# Tuning a nanobody against a Tetragenococcus acetyltransferase

The starting design was a nanobody that sat side-on against a helix of a GCN5 family N-acetyltransferase from Tetragenococcus, using both its CDR loops and its framework. Every structure and outcome here was computed, with no experiment behind it.

Target sequence: MQTKIKKFSELTLHQYHYLMANRVAVFVVEQACPYQEIDAIDMQAYHFWLEDEQANLLAYARVYSEEHLVHFGRVLVKKKERGKGLGKELVRQIIEWIQVYFPGGKNAY

Starting nanobody: EVQLVESGGGLVQPGGSLRLSCAASGFTIIGYVLAWYRQAPGKGRELVAGILRSGALLYADSVKGRFTISRDNAKNTLYLQMNSLRPEDTAVYYCAAFREKRYSYRWELHWGQGTLVTVSS

Numbering runs sequentially along each chain, without an antibody scheme. Binder residues V33, L47, L52, L58, F98 and W107 covered the target helix between I95 and Y101, and R53 paired with target E96. On the flanks, binder Y37 and W111 met target P103, while D61 and K64 formed salt bridges with target K7 and E10. Each candidate was built from and compared with the best design so far, called the template.

## 1. S54T, L58K and L109F

In the template, S54 grazed target T3, Q93 and E96, L58 lay against target W97, V100 and Y101, and L109 had no steady partner. Predicted affinity decreased sharply. The candidate could not be placed reliably, plausibly because lysine brought a charge into a hydrophobic patch.

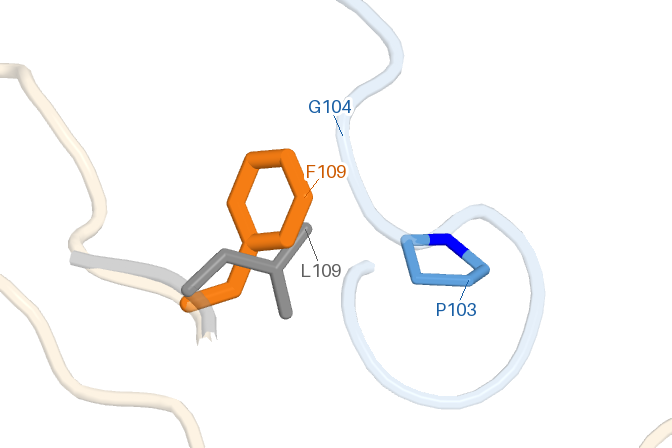
L109F overlaid on the template pose near target P103 and G104, with the old side chain gray, the new one orange and target residues blue. Throughout, dashed lines are the polar contacts of just the one model drawn; the discussion ignores those that don't recur across predictions.

## 2. F98A and Y105G

Within CDR3, F98 rested on target Q99 and V100, while Y105 made no lasting contact. This pair ranked far lower and left the binding mode uncertain. Alanine probably left V100 poorly covered, although glycine may also have loosened the loop.

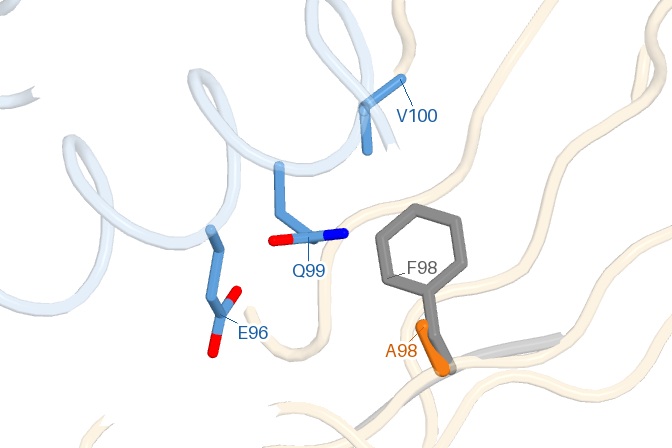
F98A beside target E96, Q99 and V100.

## 3. F98P and Y105G

Here proline replaced the ring that met target Q99 and V100, and the noncontacting Y105 again became glycine. A large predicted loss followed, with no dependable pose. Proline offers less surface and restricts the backbone, but the shared Y105G could also have contributed.

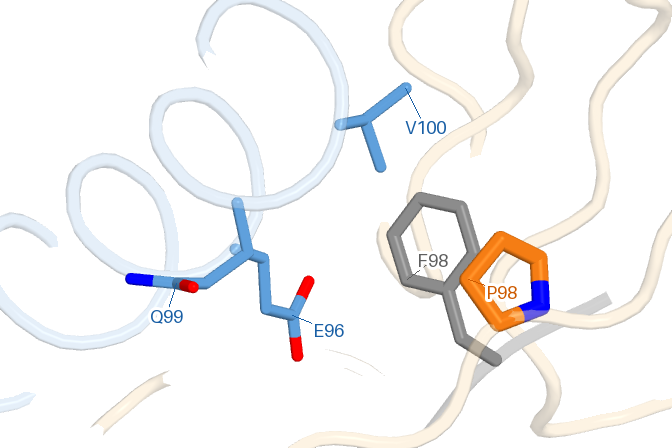
F98P with target E96, Q99 and V100.

## 4. F98I and Y105F

Isoleucine took over from F98 at target Q99 and V100, and Y105, which lacked a partner, lost its hydroxyl. Predicted affinity was essentially unchanged, and the template stayed. I98 touched only target V100, suggesting that a sizeable aliphatic side chain could stand in for the aromatic ring.

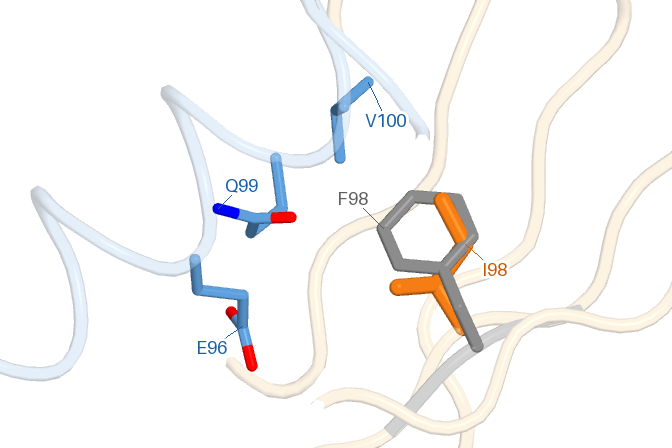
F98I alongside target E96, Q99 and V100.

## 5. S54N, L58G and F98K

These substitutions changed S54, at the edge of target T3, Q93 and E96, along with L58 and F98, which both covered target V100. They were predicted to weaken binding severely. No convincing complex emerged, probably because removing one hydrophobic side chain and charging another stripped cover from the same patch.

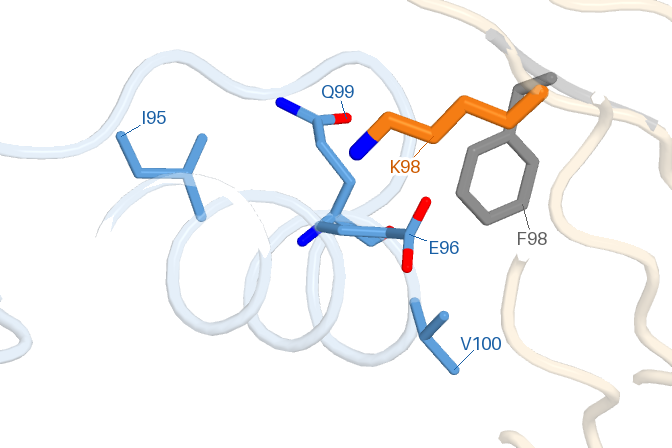
F98K superimposed on the template pose by target I95, E96, Q99 and V100.

## 6. L52I, R53H and F98A

L52 had contacted target E96 and W97, R53 had its salt bridge to target E96, and F98 met target Q99 and V100. The candidate ranked far lower, and its placement was unresolved. The recurrence of F98A made it a suspect, though reshaping CDR2 may have cost something too.

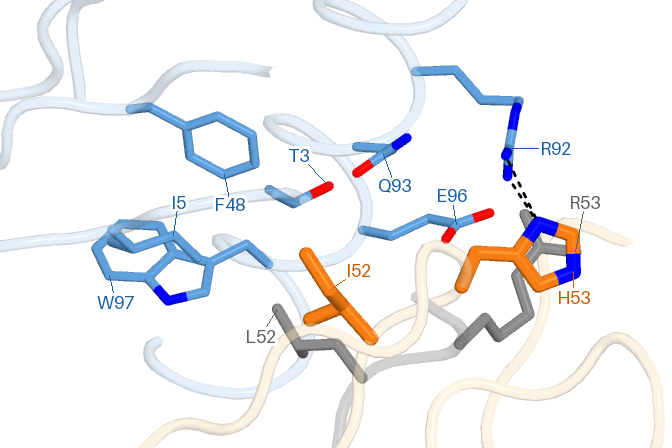
L52I and R53H near target R92, Q93, E96 and W97.

## 7. V33K, F98V and W107R

All three original residues lined the target helix: V33 at E96, F98 at Q99 and V100, and W107 across I95, E96 and Q99. Predicted affinity decreased steeply, and no reliable pose remained. Positive charges might seem suited to target E96, but they probably could not replace close nonpolar contact, especially from tryptophan's broad ring.

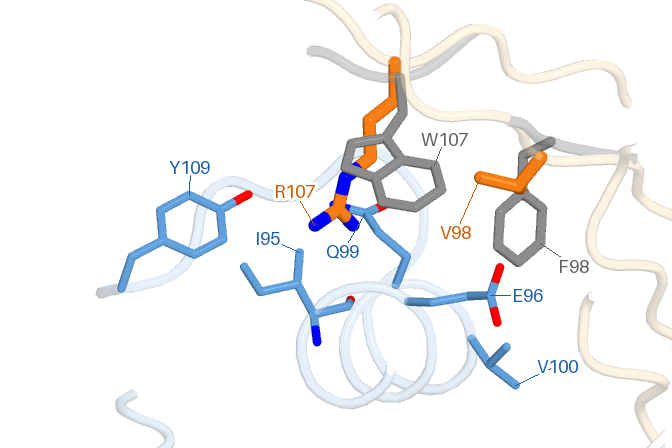
W107R and F98V laid onto the template pose near target I95, E96, Q99 and V100.

## 8. L52W and S54R

Two CDR2 residues grew: L52, seated on target E96 and W97, and S54, which brushed target T3, Q93 and E96. The predicted loss was large. With no trustworthy structure to inspect, crowding by tryptophan against the helix was a reasonable guess.

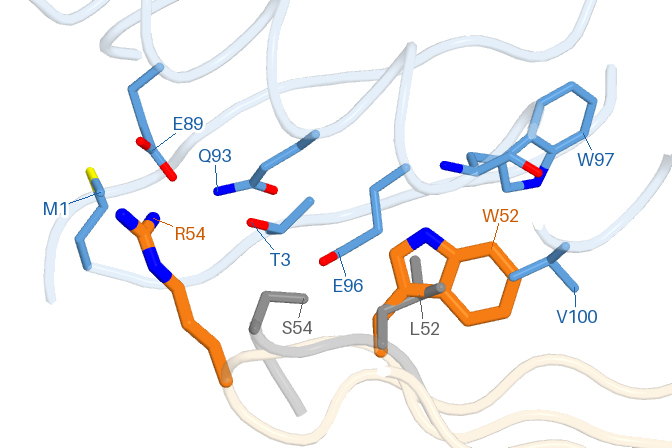
L52W and S54R overlaid on the template pose near target E89, Q93, E96 and W97.

## 9. L52Y and L58S

Both leucines touched target W97, with L52 also reaching target E96 and L58 reaching V100 and Y101. Replacing them was predicted to weaken binding greatly, and the model settled on no clear arrangement. A bulky phenol and a small polar serine likely fitted this surface poorly.

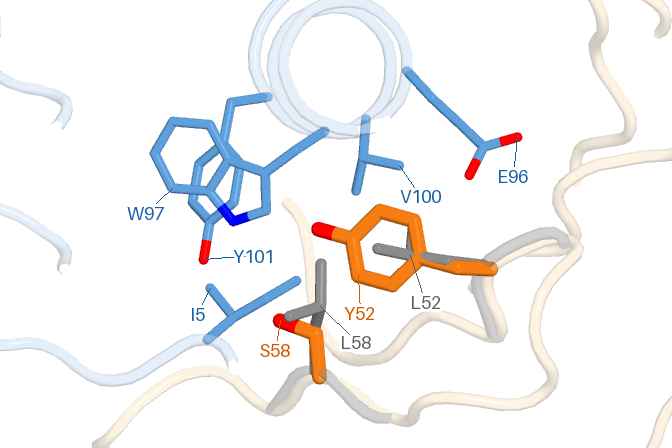
L52Y and L58S on the template pose, with target E96, W97, V100 and Y101.

## 10. L52V and R53Y

L52 and R53 both bore on target E96, the arginine adding a salt bridge and a backbone hydrogen bond. This candidate ranked far lower and had no well-defined pose. Valine may have been too short, while tyrosine kept the bulk at position 53 without the complementary charge.

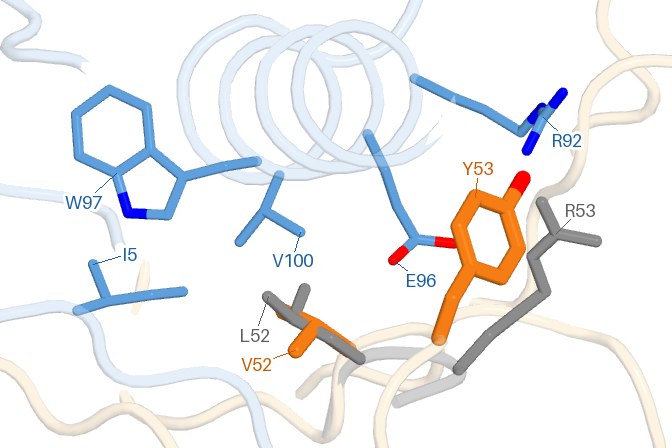
L52V and R53Y superimposed on the template pose by target R92, E96 and W97.

## 11. R53M, L58M and L109F

Methionines replaced R53, the partner of target E96, and L58, which covered target W97, V100 and Y101; L109 had no regular contact. Predicted affinity decreased, though less drastically than in the earlier losses. The pose was again uncertain. Methionine perhaps preserved some hydrophobic fit at 58, but offered no comparable polar bond at 53.

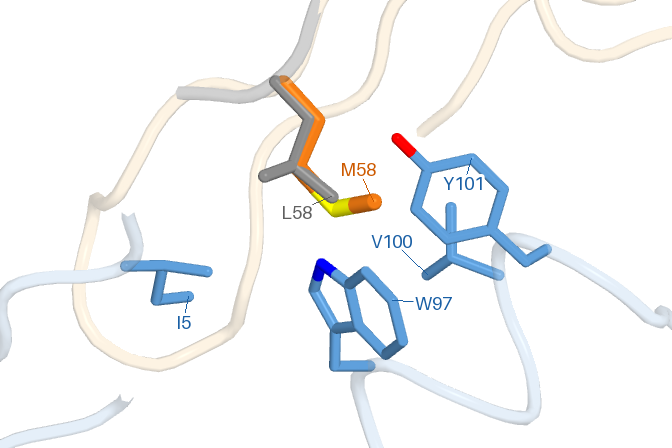
L58M among target I5, W97, V100 and Y101.

## 12. R53S and F98M

R53 paired with target E96 but also sat near the positively charged target R92, and F98 covered target Q99 and V100. The result was a predicted gain, and this candidate became the template.

S53 hydrogen-bonded to target R92 and E96 and kept the backbone bond to E96, while M98 retained both of phenylalanine's partners. Neighbouring S54 now leaned on target Q93 and hydrogen-bonded to it. Serine plausibly relieved charge repulsion while preserving polar bonding, but neither substitution was tested alone.

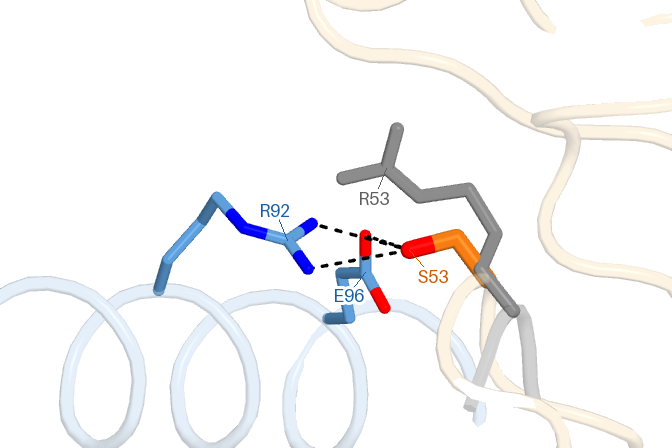
R53S next to target R92 and E96.

## 13. S54R, Y59F and Y105N

In the new template, S54 bonded to target Q93, Y59 skimmed target Y101, and Y105 still lacked a partner. The ranking hardly moved, so none of these was kept. R54 stayed against target Q93 and formed a salt bridge with E89, but approached target R92, so attraction and repulsion may have cancelled. This tolerance also pointed toward L52W as the problem in candidate 8, although the templates differed.

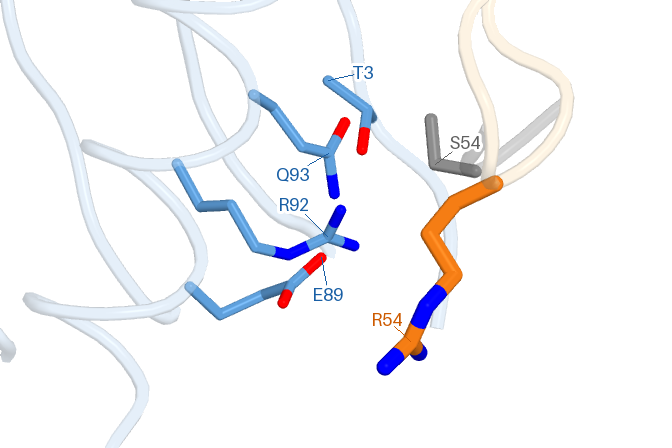
S54R with target T3, E89, R92 and Q93.

## 14. A56L, E100R and Y103G

Binder A56 touched target T3, whereas binder E100 and Y103 in CDR3 had no persistent contacts. Together the substitutions were predicted to strengthen binding, and all three entered the template.

L56 lay against target T3, R100 only brushed target I95, and G103 remained unengaged. Binder W107 gained a hydrogen bond to target Q99, and L52 traded target W97 for Q93. Meanwhile S54 lost its hydrogen bond to target Q93, and K64 its salt bridge to target E10. Leucine may have covered T3 more fully, but these mixed changes did not single out a cause.

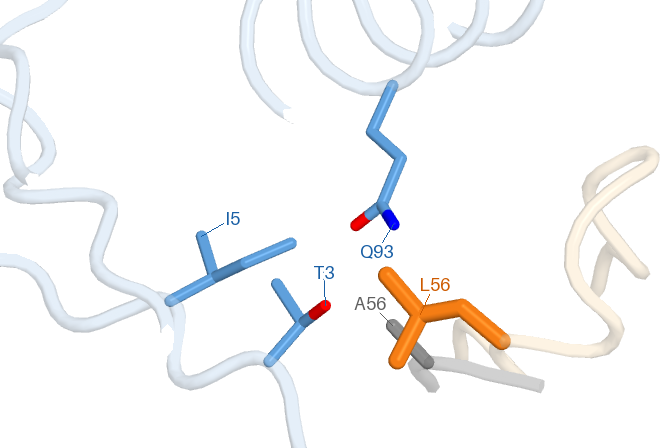
A56L beside target T3, I5 and Q93.

## 15. V33H, L52Y and W107Q

V33, L52 and W107 surrounded target E96, with W107 also spanning target I95 and bonding to Q99. Predicted affinity decreased heavily, and the nanobody could not be positioned with confidence. Larger rings at 33 and 52 may have crowded the helix, while glutamine gave up much of tryptophan's surface.

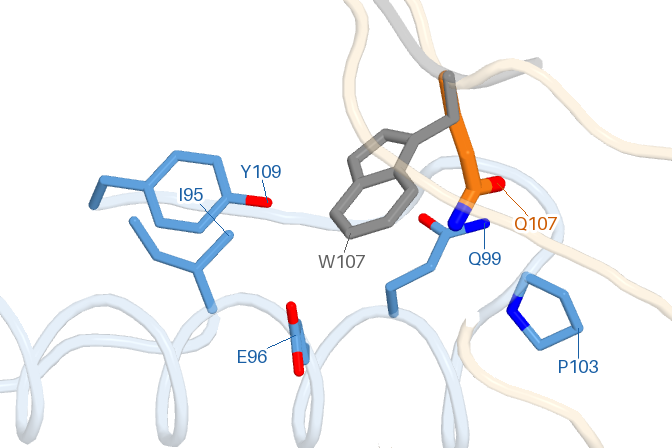
W107Q overlaid on the template pose near target I95, E96 and Q99.

## 16. L52P, S53H and S54H

In this CDR2 stretch, L52 touched target Q93 and E96, S53 hydrogen-bonded to E96, and S54 rested on Q93. The candidate ranked far lower.

P52 scarcely reached target E96. H53 lay against it and kept the backbone bond, but lost the side-chain bond. H54 contacted target Q93 and hydrogen-bonded to R92. Elsewhere, L58 regained target V100 and Y101 and K64 regained target E10, while L56 left target T3 and W107 lost its bond to target Q99. The added contacts apparently could not offset these losses and a poorer fit around E96.

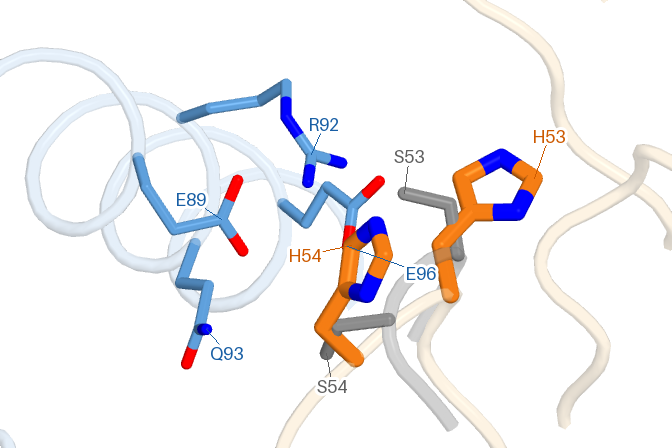
S54H and S53H near target E89, R92, Q93 and E96.

## 17. L52H and M98Y

Polar rings replaced L52, which met target Q93 and E96, and M98, which met target Q99. This brought a large predicted loss and no dependable pose. Both sites probably preferred nonpolar side chains, though their effects could not be separated.

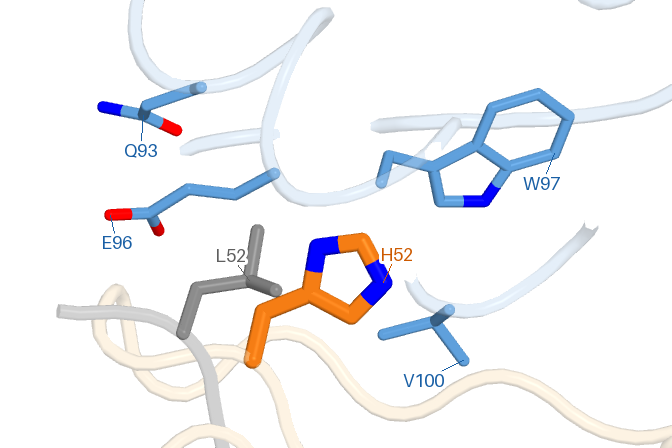
L52H with target Q93, E96, W97 and V100.

## What the predictions favor

Candidate 14 was the best design, carrying R53S, A56L, M at position 98 in place of F, E100R and Y103G. It ranked far higher than the start, with a confidently predicted interface.

Final nanobody: EVQLVESGGGLVQPGGSLRLSCAASGFTIIGYVLAWYRQAPGKGRELVAGILSSGLLLYADSVKGRFTISRDNAKNTLYLQMNSLRPEDTAVYYCAAMRRKRGSYRWELHWGQGTLVTVSS

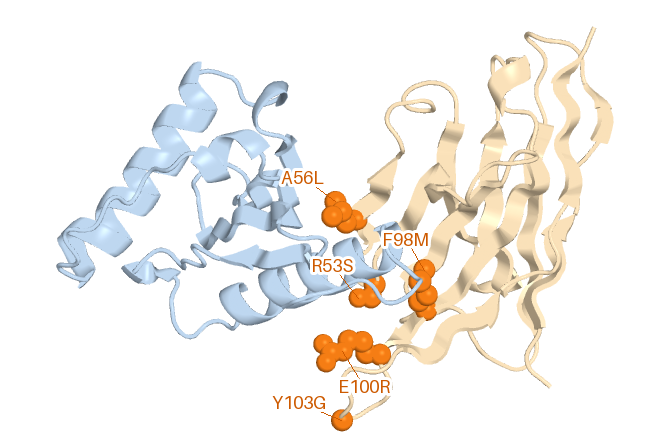
The whole final complex, with the target pale blue, the binder pale orange and side chains that differ from the start as orange spheres.

The predictions favor close, largely nonpolar cover along the target helix from Q93 to Y101, supplied by binder V33, L47, L52, L58 and W107. Position 98 suits methionine, phenylalanine or isoleucine. Near target R92 and E96, they favor a small hydrogen-bonding serine at 53, with leucine at 56 over target T3. Binder Y37, W111 and D61 held the flanks but were never varied, while positions 54, 59 and 105 tolerated some change.

They disfavor replacing L52, putting charged or polar residues at 33, 58 or 107, and shrinking or charging position 98. Every such candidate ranked lower, always with other substitutions present, so these remain inferences. An extra salt bridge did not guarantee a predicted gain either, and positive charge near target R92 deserves caution.